# Designing a minibinder against an archaeal ArsR family regulator

The target is an ArsR family transcriptional regulator from Candidatus Altarchaeota, possibly one domain of the full protein.

Target sequence: MVVRVRVIRHRKPIENTLDDELEWLCSSLGFCEPIDRDKTAIAIFKKLMESSHHGEPLRSDDISEGIGKSRGAVVNHLNKLISSGLVVRKKNRYELREQTLEQTIRELRRDMERMLDDMEETAKEIDKRFRL

The site consists of a target helix and the neighbouring strands and loops, and it carries several arginines and lysines. The binder is a helical protein of 92 residues.

Starting design: GLEEFVEKFMEENEDEFMDAFEDAYDENPEAFDDFFDALFNGDDDDDEPADAAFDAMFEYFKKYFEENGDFSDEELEEIKQIMKRHFLKMMQ

Here is the predicted structure of the unmutated complex.
Amino acid sequence: MVVRVRVIRHRKPIENTLDDELEWLCSSLGFCEPIDRDKTAIAIFKKLMESSHHGEPLRSDDISEGIGKSRGAVVNHLNKLISSGLVVRKKNRYELREQTLEQTIRELRRDMERMLDDMEETAKEIDKRFRL
Amino acid sequence: GLEEFVEKFMEENEDEFMDAFEDAYDENPEAFDDFFDALFNGDDDDDEPADAAFDAMFEYFKKYFEENGDFSDEELEEIKQIMKRHFLKMMQ
């Protein structure tokens, strides 16, 4: 599986509604653009937060029915969330990578830390070759 | 014509198409990486890995077309291309 992580720097919103916070998070990870579009990604995310908290992975047709979007659009958005490292798929069922959103973001942070550690080790080797 | 027939069939069987697509994805996720990259980046051009994954999915439906008509190999290939184009639209 290839995991693609995009991080886009945005200021945190002044408004503190749940939807505003989810939009900020999704935009920061690069899969919620423009914010006012159709909000399909946000709707999917809410469904997955609920189901993962209850240990109940969802099929794409369940999500499609629950949010009123076509199944194709739902699957497309789910794969963007998988590519971002937020969602996992097992046997045609989808759930957050961890039981909670906080834990999921924590695992994403660990992924990024490992990548940066590898880059730092490579940089150290490059410095040695340049006798720095 | 043929295009209208195939499009109507796909609309009437969207869940079956999506089930077949997701089953094929489960069997070989790596074959679908380039397909999703094209959808994610807005590029609708096919590449060979995405074609192979669609070919596998098309086999799930080939029986239906063989049972519901005497389609030549050339016509089956045309049906496959129509389905591919319409499926890409459904995913958007």

Every structure and binding outcome here comes from computation, with nothing measured. Each trial modifies the best design so far and is compared with it.

## Helix 1 and the target's R71 region

Trial 1. If D19N/E22D/F36A is made, the binder is predicted to bind the target far worse. In the starting design, D19 forms salt bridges with target R59 and R71. E22 also pairs with R71 and hydrogen bonds to target S60, Y94 and, through its backbone, R89, while F36 rests against target N79. The variant cannot be placed reliably, perhaps because it removes a charge, shortens an acid and deletes a ring all at once.

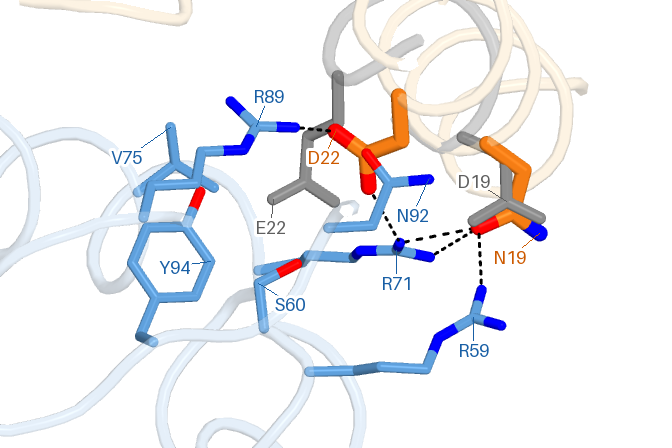
Binder E22D and D19N near target R59, S60, R71 and Y94, with old side chains in gray, new ones in orange and target residues in blue. The close-ups each come from a single predicted structure, whose polar contacts are dashed; only those that persist from model to model count as bonds in the text.

Trial 2. Variant E22L/F36M/L39F shows a predicted loss in affinity. Leucine cannot make the polar side-chain contacts of E22, and the other substitutions alter binder residues beside target N79 and N76. With no dependable model of the complex, their effects cannot be separated.

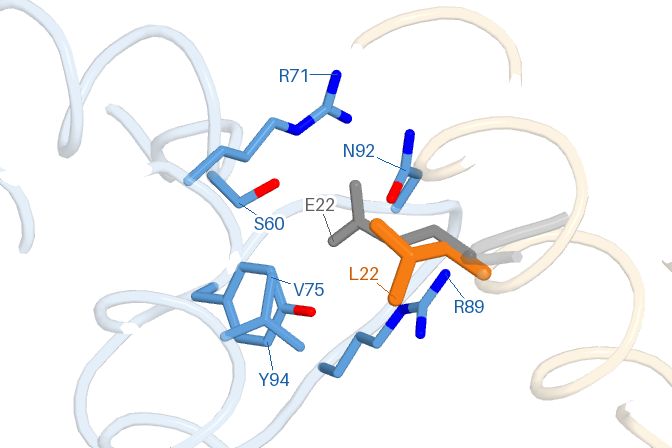
Binder E22L near target S60, R71 and Y94.

Trial 3. Once E22I/F36L/M90L is made, the binder is expected to grip far more loosely. The glutamate and the ring at binder position 36 are again replaced together, along with M90, which only grazes target S70, G72 and A73. The binding position is again uncertain.

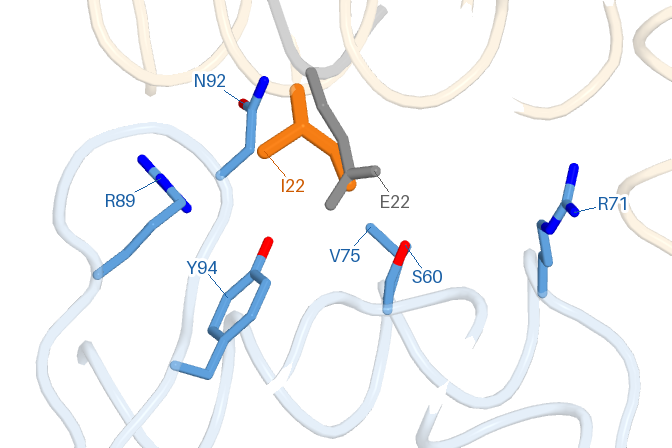
Binder E22I near target S60, R71, R89 and Y94.

## Contacts along the target helix and strands

Trial 4. If Y25F/F40W/M91S is made, the binder is predicted to bind about equally well. F25 gives up the tyrosine's hydrogen bond to target N79 but stays against R89 and takes over the backbone bond to it that E22 loses. W40 lies against target K80 as phenylalanine does. S91 sheds methionine's packing with target G72, V75 and N76 but retains the backbone bond to N76, which may matter more.

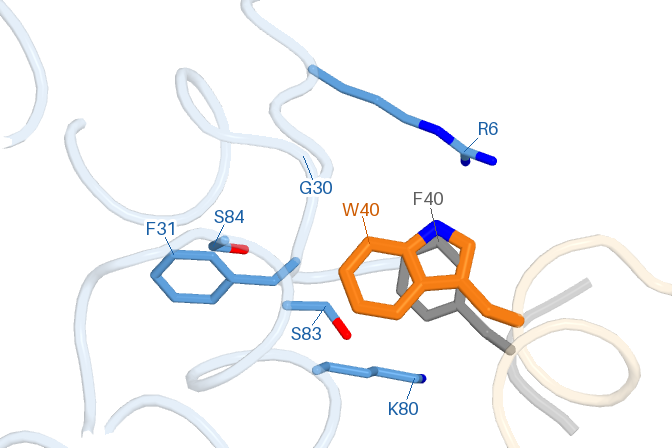
Binder F40W near target K80, S83 and S84.

Trial 5. Variant D15I/E22D/D26F shows essentially no change in predicted affinity, though it sits differently on the target. I15 exchanges a salt bridge with target R71 for packing against R59, and D22 still reaches S60, R71 and Y94. F26 gives up aspartate's salt bridge with target R89 and nestles among V75, L78, N79, I82, R89 and Y94. This new packing may offset the lost charge pairs.

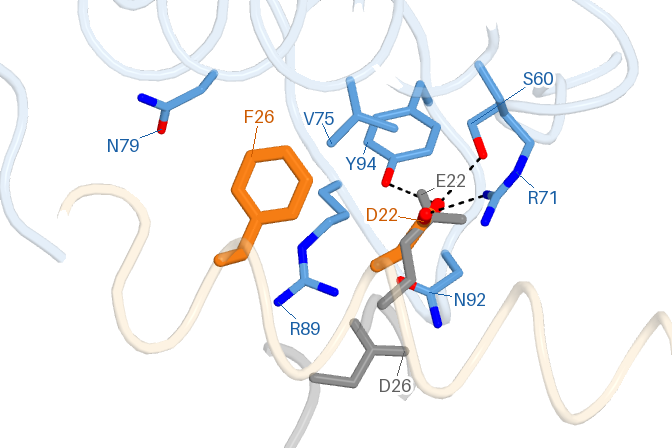
Binder E22D and D26F near target R71, V75, N79, R89 and Y94.

Trial 6. Once E30D/L39V/M91P is made, the modelled grip is looser, and no clear binding position emerges. Binder E30 has no lasting target contact, and L39 only brushes N76. Proline lacks a backbone NH and restricts the chain, so it might disturb the bond from binder position 91 to target N76.

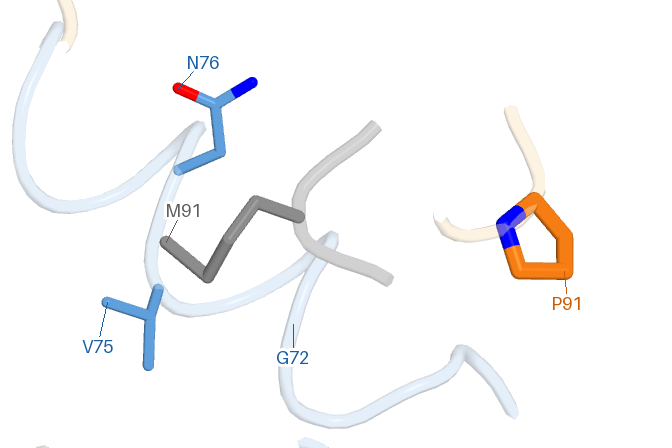
Binder M91P, overlaid on the earlier design's pose, near target G72, V75 and N76.

Trial 7. If M18A/Y25Q/F40E is made, the binder is predicted to bind far worse and cannot be docked with confidence. M18 covers target R71, G72 and V75, a surface that alanine is too small to span. Binder positions 25 and 40 also lose their rings. Glutamate might seem a natural partner for target K80, but it offers less nonpolar surface to the lysine's hydrocarbon stem.

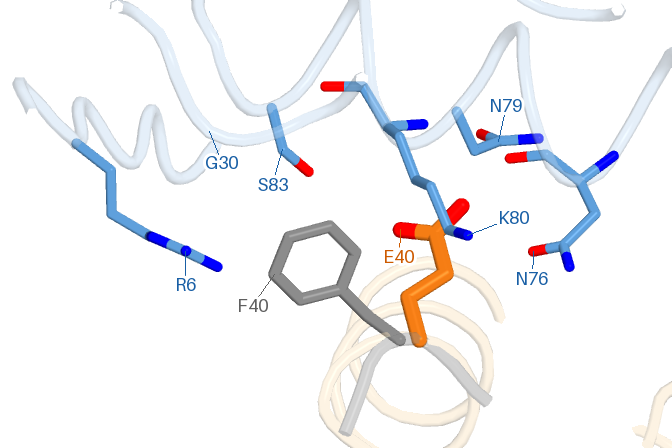
Binder F40E, overlaid on the earlier design's pose, near target N79, K80 and S83.

Trial 8. Variant E22L/D26G/F40L leaves predicted affinity about unchanged, in a different pose. L22 trades its polar contacts for packing against target R89, G26 has no persistent partner, and L40 lies against target A73 instead of K80. The contacts do not explain how binding holds up, but E22 is evidently dispensable in this arrangement.

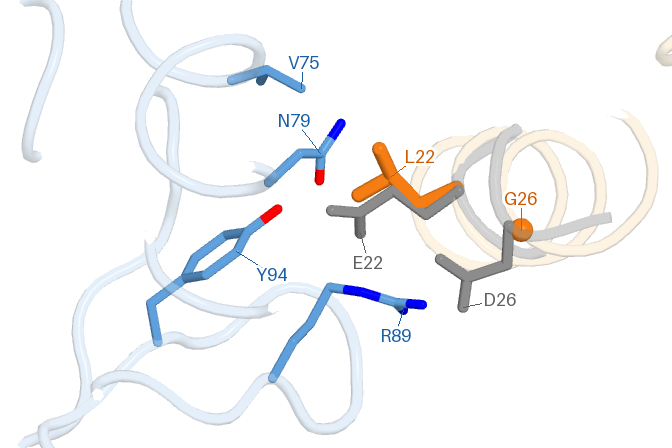
Binder E22L and D26G near target V75, N79, R89 and Y94, with the old binder overlaid on the new pose.

Trial 9. Once D15K/D19Y/M90T is made, the binder is expected to hold the target more loosely. Both aspartates that pair with target R71 disappear, along with the bridge to R59, and lysine brings positive charge toward these arginines. Poorer charge matching is a plausible cause, though the modelled complex is too uncertain to confirm it.

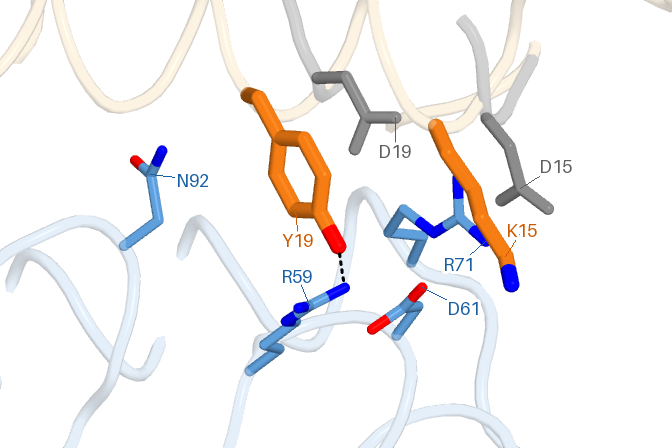
Binder D19Y and D15K near target R59, D61 and R71.

## Helices 1 and 4 around target G72

Trial 10. If E4A/F36M/M90D is made, the binder is predicted to bind about as well as before. Binder position 4 has no steady contact either way, and M36 meets target N76 instead of N79. Where methionine only grazes the target, D90 hydrogen bonds to S70 and the backbones of G72 and A73. Binder F21 gains contact with target V75, and E22 loses its backbone bond to R89. The added bonds bring no net benefit in this combination.

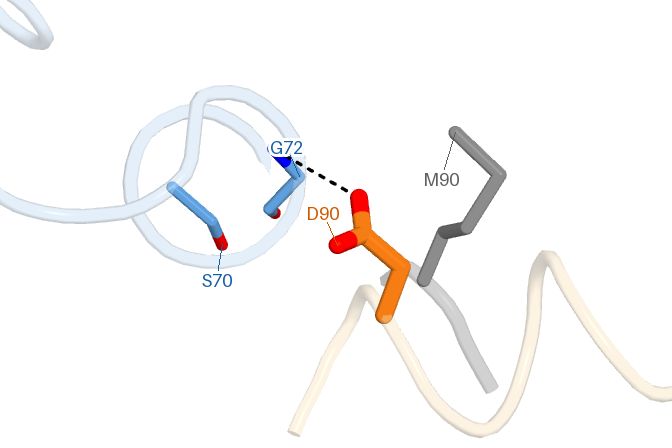
Binder M90D near target S70 and G72.

Trial 11. Variant E22S/D33N/M91Q shows a large predicted loss in affinity, with no trustworthy pose. Serine is short and uncharged, so it cannot reproduce the salt bridge from E22 to target R71. Glutamine makes binder position 91 more polar, and D33 has no steady contact to lose. No substitution is tested alone.

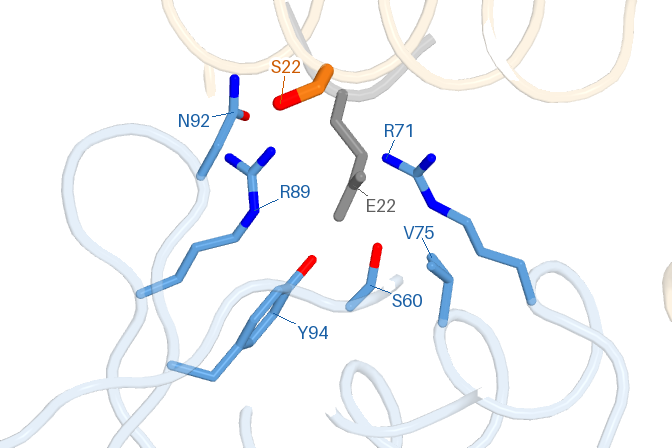
Binder E22S, overlaid on the earlier design's pose, near target S60, R71 and Y94.

Trial 12. Once D15N/M18W/Y25Q is made, the binder is predicted to grip far more tightly, and all three substitutions are carried forward. N15 replaces the salt bridge to target R71 with a hydrogen bond. W18 covers the same target R71, G72 and V75 as methionine, while Q25 preserves tyrosine's hydrogen bond to N79 and packing against R89. Binder M91 loses contact with target G72 and V75, and binder D19 comes near the like charge of target D61.

A broad, rigid indole may fit well over the arginine stem and a glycine, which has no side chain in the way. That is an inference, since the gain belongs to the trio. Y25Q also appears in trial 7, so it is no guarantee of improvement.

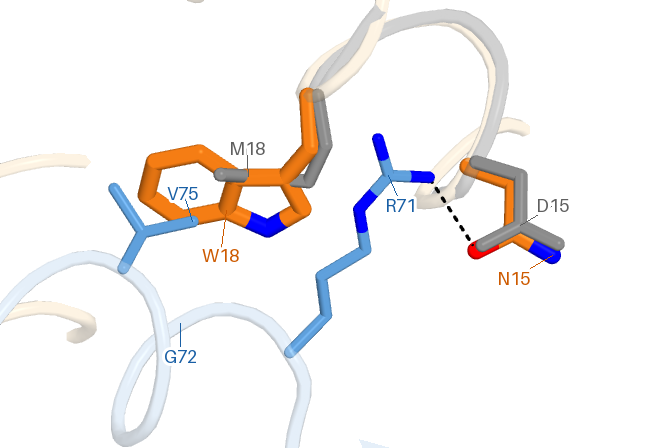
Binder M18W and D15N near target R71, G72 and V75.

## Helix 2, helix 4 and the rim

Trial 13. If E14R/D23M/D37N is made, the binder is predicted to bind far worse. M23 loses aspartate's hydrogen bond to target N92, while R14 and N37 lose faint contacts with target R71/G72 and R4, respectively. Binder D26 lets go of target K91 and N92, and E22 loses its backbone bond to R89, despite some new packing elsewhere. All three substitutions reduce negative charge, which probably suits this basic site poorly.

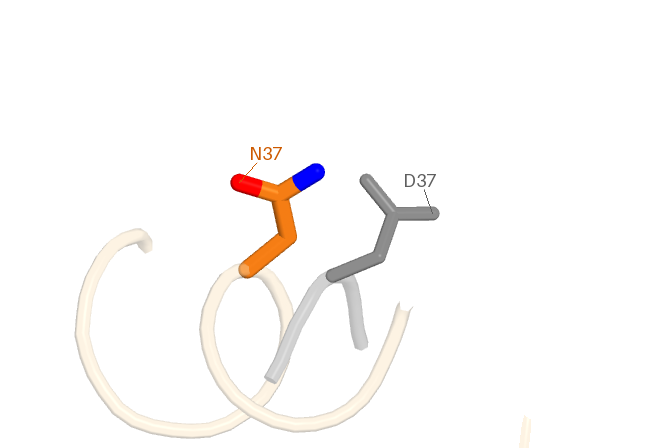
Binder D37N, with the old binder overlaid on the new pose and no target residue close enough to be drawn.

Trial 14. Variant G69A/F87M/M90D shows a predicted gain in affinity and becomes the best design so far. Binder positions 69 and 87 have no steady target contact before or after. D90 replaces a glancing touch on target G72 with hydrogen bonds to S70 and the backbones of G72 and A73. Binder M91 regains target G72, while D26 loses its bonds to N92.

Aspartate suits the start of a helix, where backbone NH groups lack partners, and may cap the target helix here. Because M90D also occurs in the neutral trial 10, the gain may depend on the accompanying substitutions or those from trial 12.

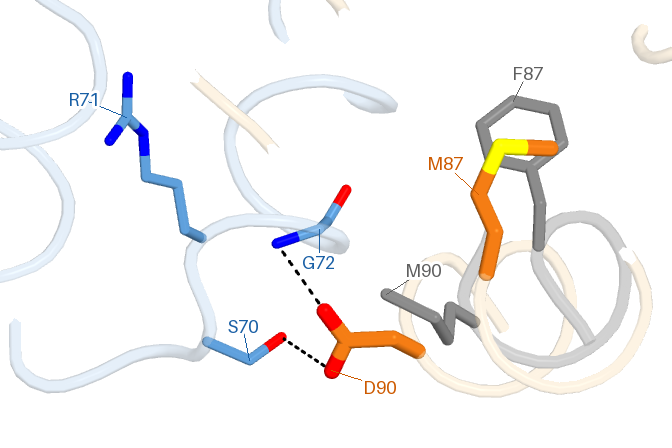
Binder M90D and F87M near target S70, R71 and G72.

## The target-facing side of helix 1 and its neighbours

Trial 15. Once W18E/E22T/D26Y is made, the expected grip is far looser. The binder gives up its indole over target G72 and V75, along with the acids that pair with R71 and R89. Any attraction between the new E18 and target R71 appears insufficient, and the variant finds no convincing placement.

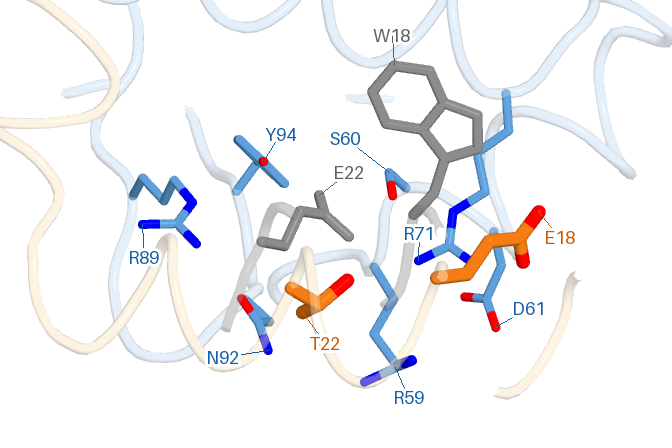
Binder W18E and E22T, overlaid on the earlier design's pose, near target S60, R71 and Y94.

Trial 16. If D19P/D26N/N41M is made, the binder is predicted to bind far worse. P19 loses the salt bridges to target R59 and R71 and may distort helix 1. N26 hydrogen bonds to target N92 but gives up R89 and K91, and M41 loses a marginal contact with R4. Binder N15 also loses its backbone bond to target R71, and F40 separates from S83, suggesting that the disturbance spreads.

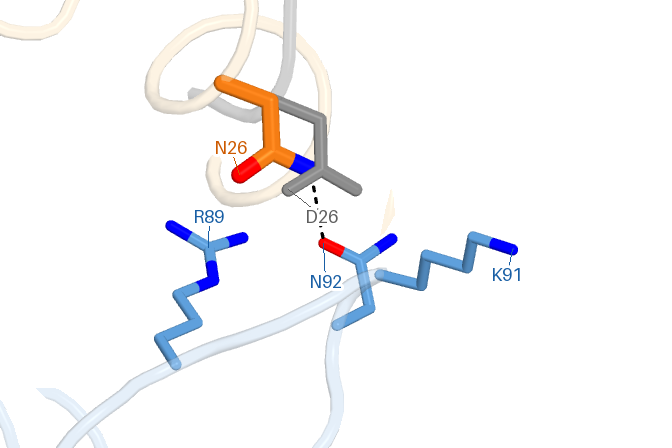
Binder D26N near target R89, K91 and N92.

Trial 17. Variant E22W/D26Q/N41D shows a large loss in predicted affinity. The salt bridges from binder E22 and D26 to target R71 and R89 are removed, and tryptophan brings bulk into a polar cluster. The added acid at binder position 41, near target R4, apparently cannot compensate. No reliable structure is available to check this reading.

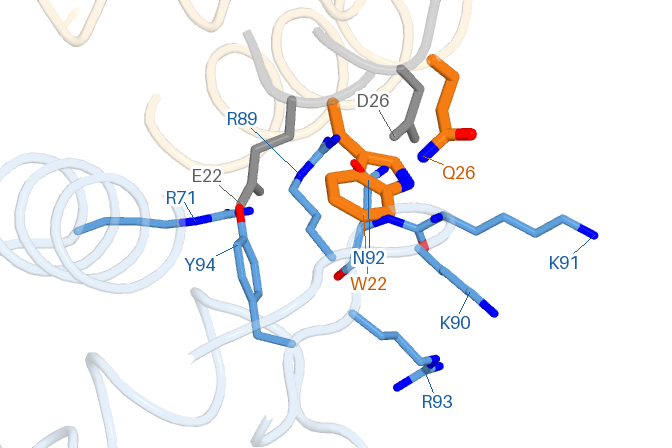
Binder E22W and D26Q, overlaid on the earlier design's pose, near target R71, R89, K91 and Y94.

Trial 18. Once W18I/F40Q/D90Q is made, the binder is expected to grip far more loosely. I18 keeps target R71 but loses G72 and V75. Q40 touches only K80, where phenylalanine spans target N79, K80 and S83. Q90 merely skims the residues to which aspartate hydrogen bonds. Three contact patches thus shrink together, and small gains elsewhere, including binder E22 and M91 against target V75, do not make up for them.

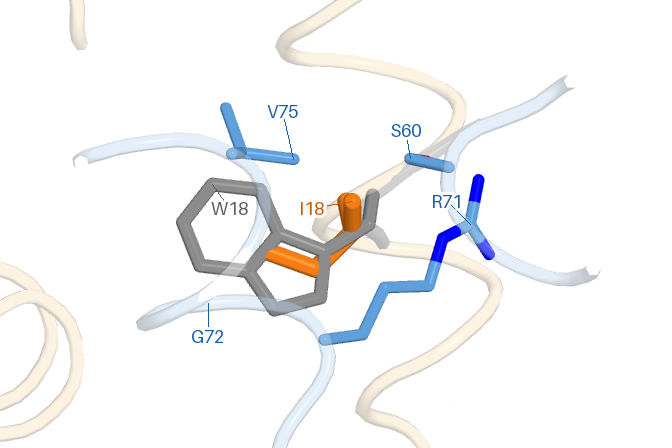
Binder W18I near target R71, G72 and V75.

## The assembled interface

The best design overall comes from trial 14 and carries D15N/M18W/Y25Q/G69A/F87M/M90D. It is predicted to bind far better than the starting design, with a confidently modelled interface.

Final design: GLEEFVEKFMEENENEFWDAFEDAQDENPEAFDDFFDALFNGDDDDDEPADAAFDAMFEYFKKYFEENADFSDEELEEIKQIMKRHMLKDMQ

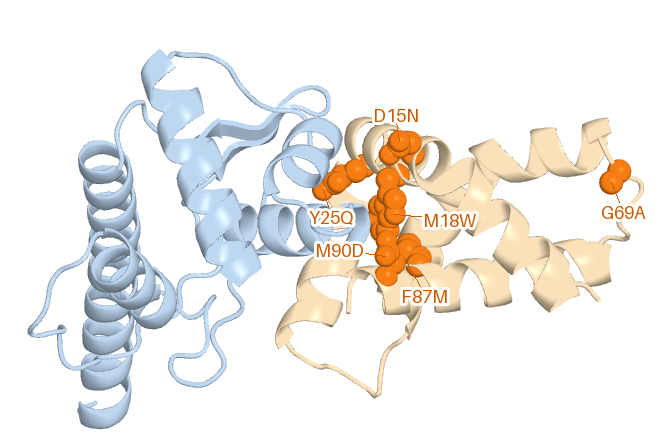
The final complex, with the target in pale blue, the binder in pale orange and side chains that differ from the start as orange spheres.

## What the target wants from a binder

The predictions favor an acidic face on binder helix 1: D19 for target R59 and R71, E22 for S60, R71 and Y94, D23 for N92, and D26 for R89. Every variant replacing D19 fares worse. Those replacing E22 or D26 at best break even, and only in a different pose. Neutral amides serve at binder positions 15 and 25, hydrogen bonding to target R71 and N79.

For packing, the predictions favor tryptophan at binder position 18 over target R71, G72 and V75, with F21 beside V75 and F36 against N79. Binder position 40 suits a hydrophobic side chain, with phenylalanine spanning target N79, K80 and S83. On helix 4, D90 supplies hydrogen bonds around target S70 to A73, and position 91 makes a backbone bond to N76 with either methionine or serine.

The predictions argue against added positive charge near target R71, prolines at binder positions 19 and 91, smaller side chains at 18, and polar ones at 40. Since every trial combines substitutions, these preferences are inferred from groups rather than established for single residues.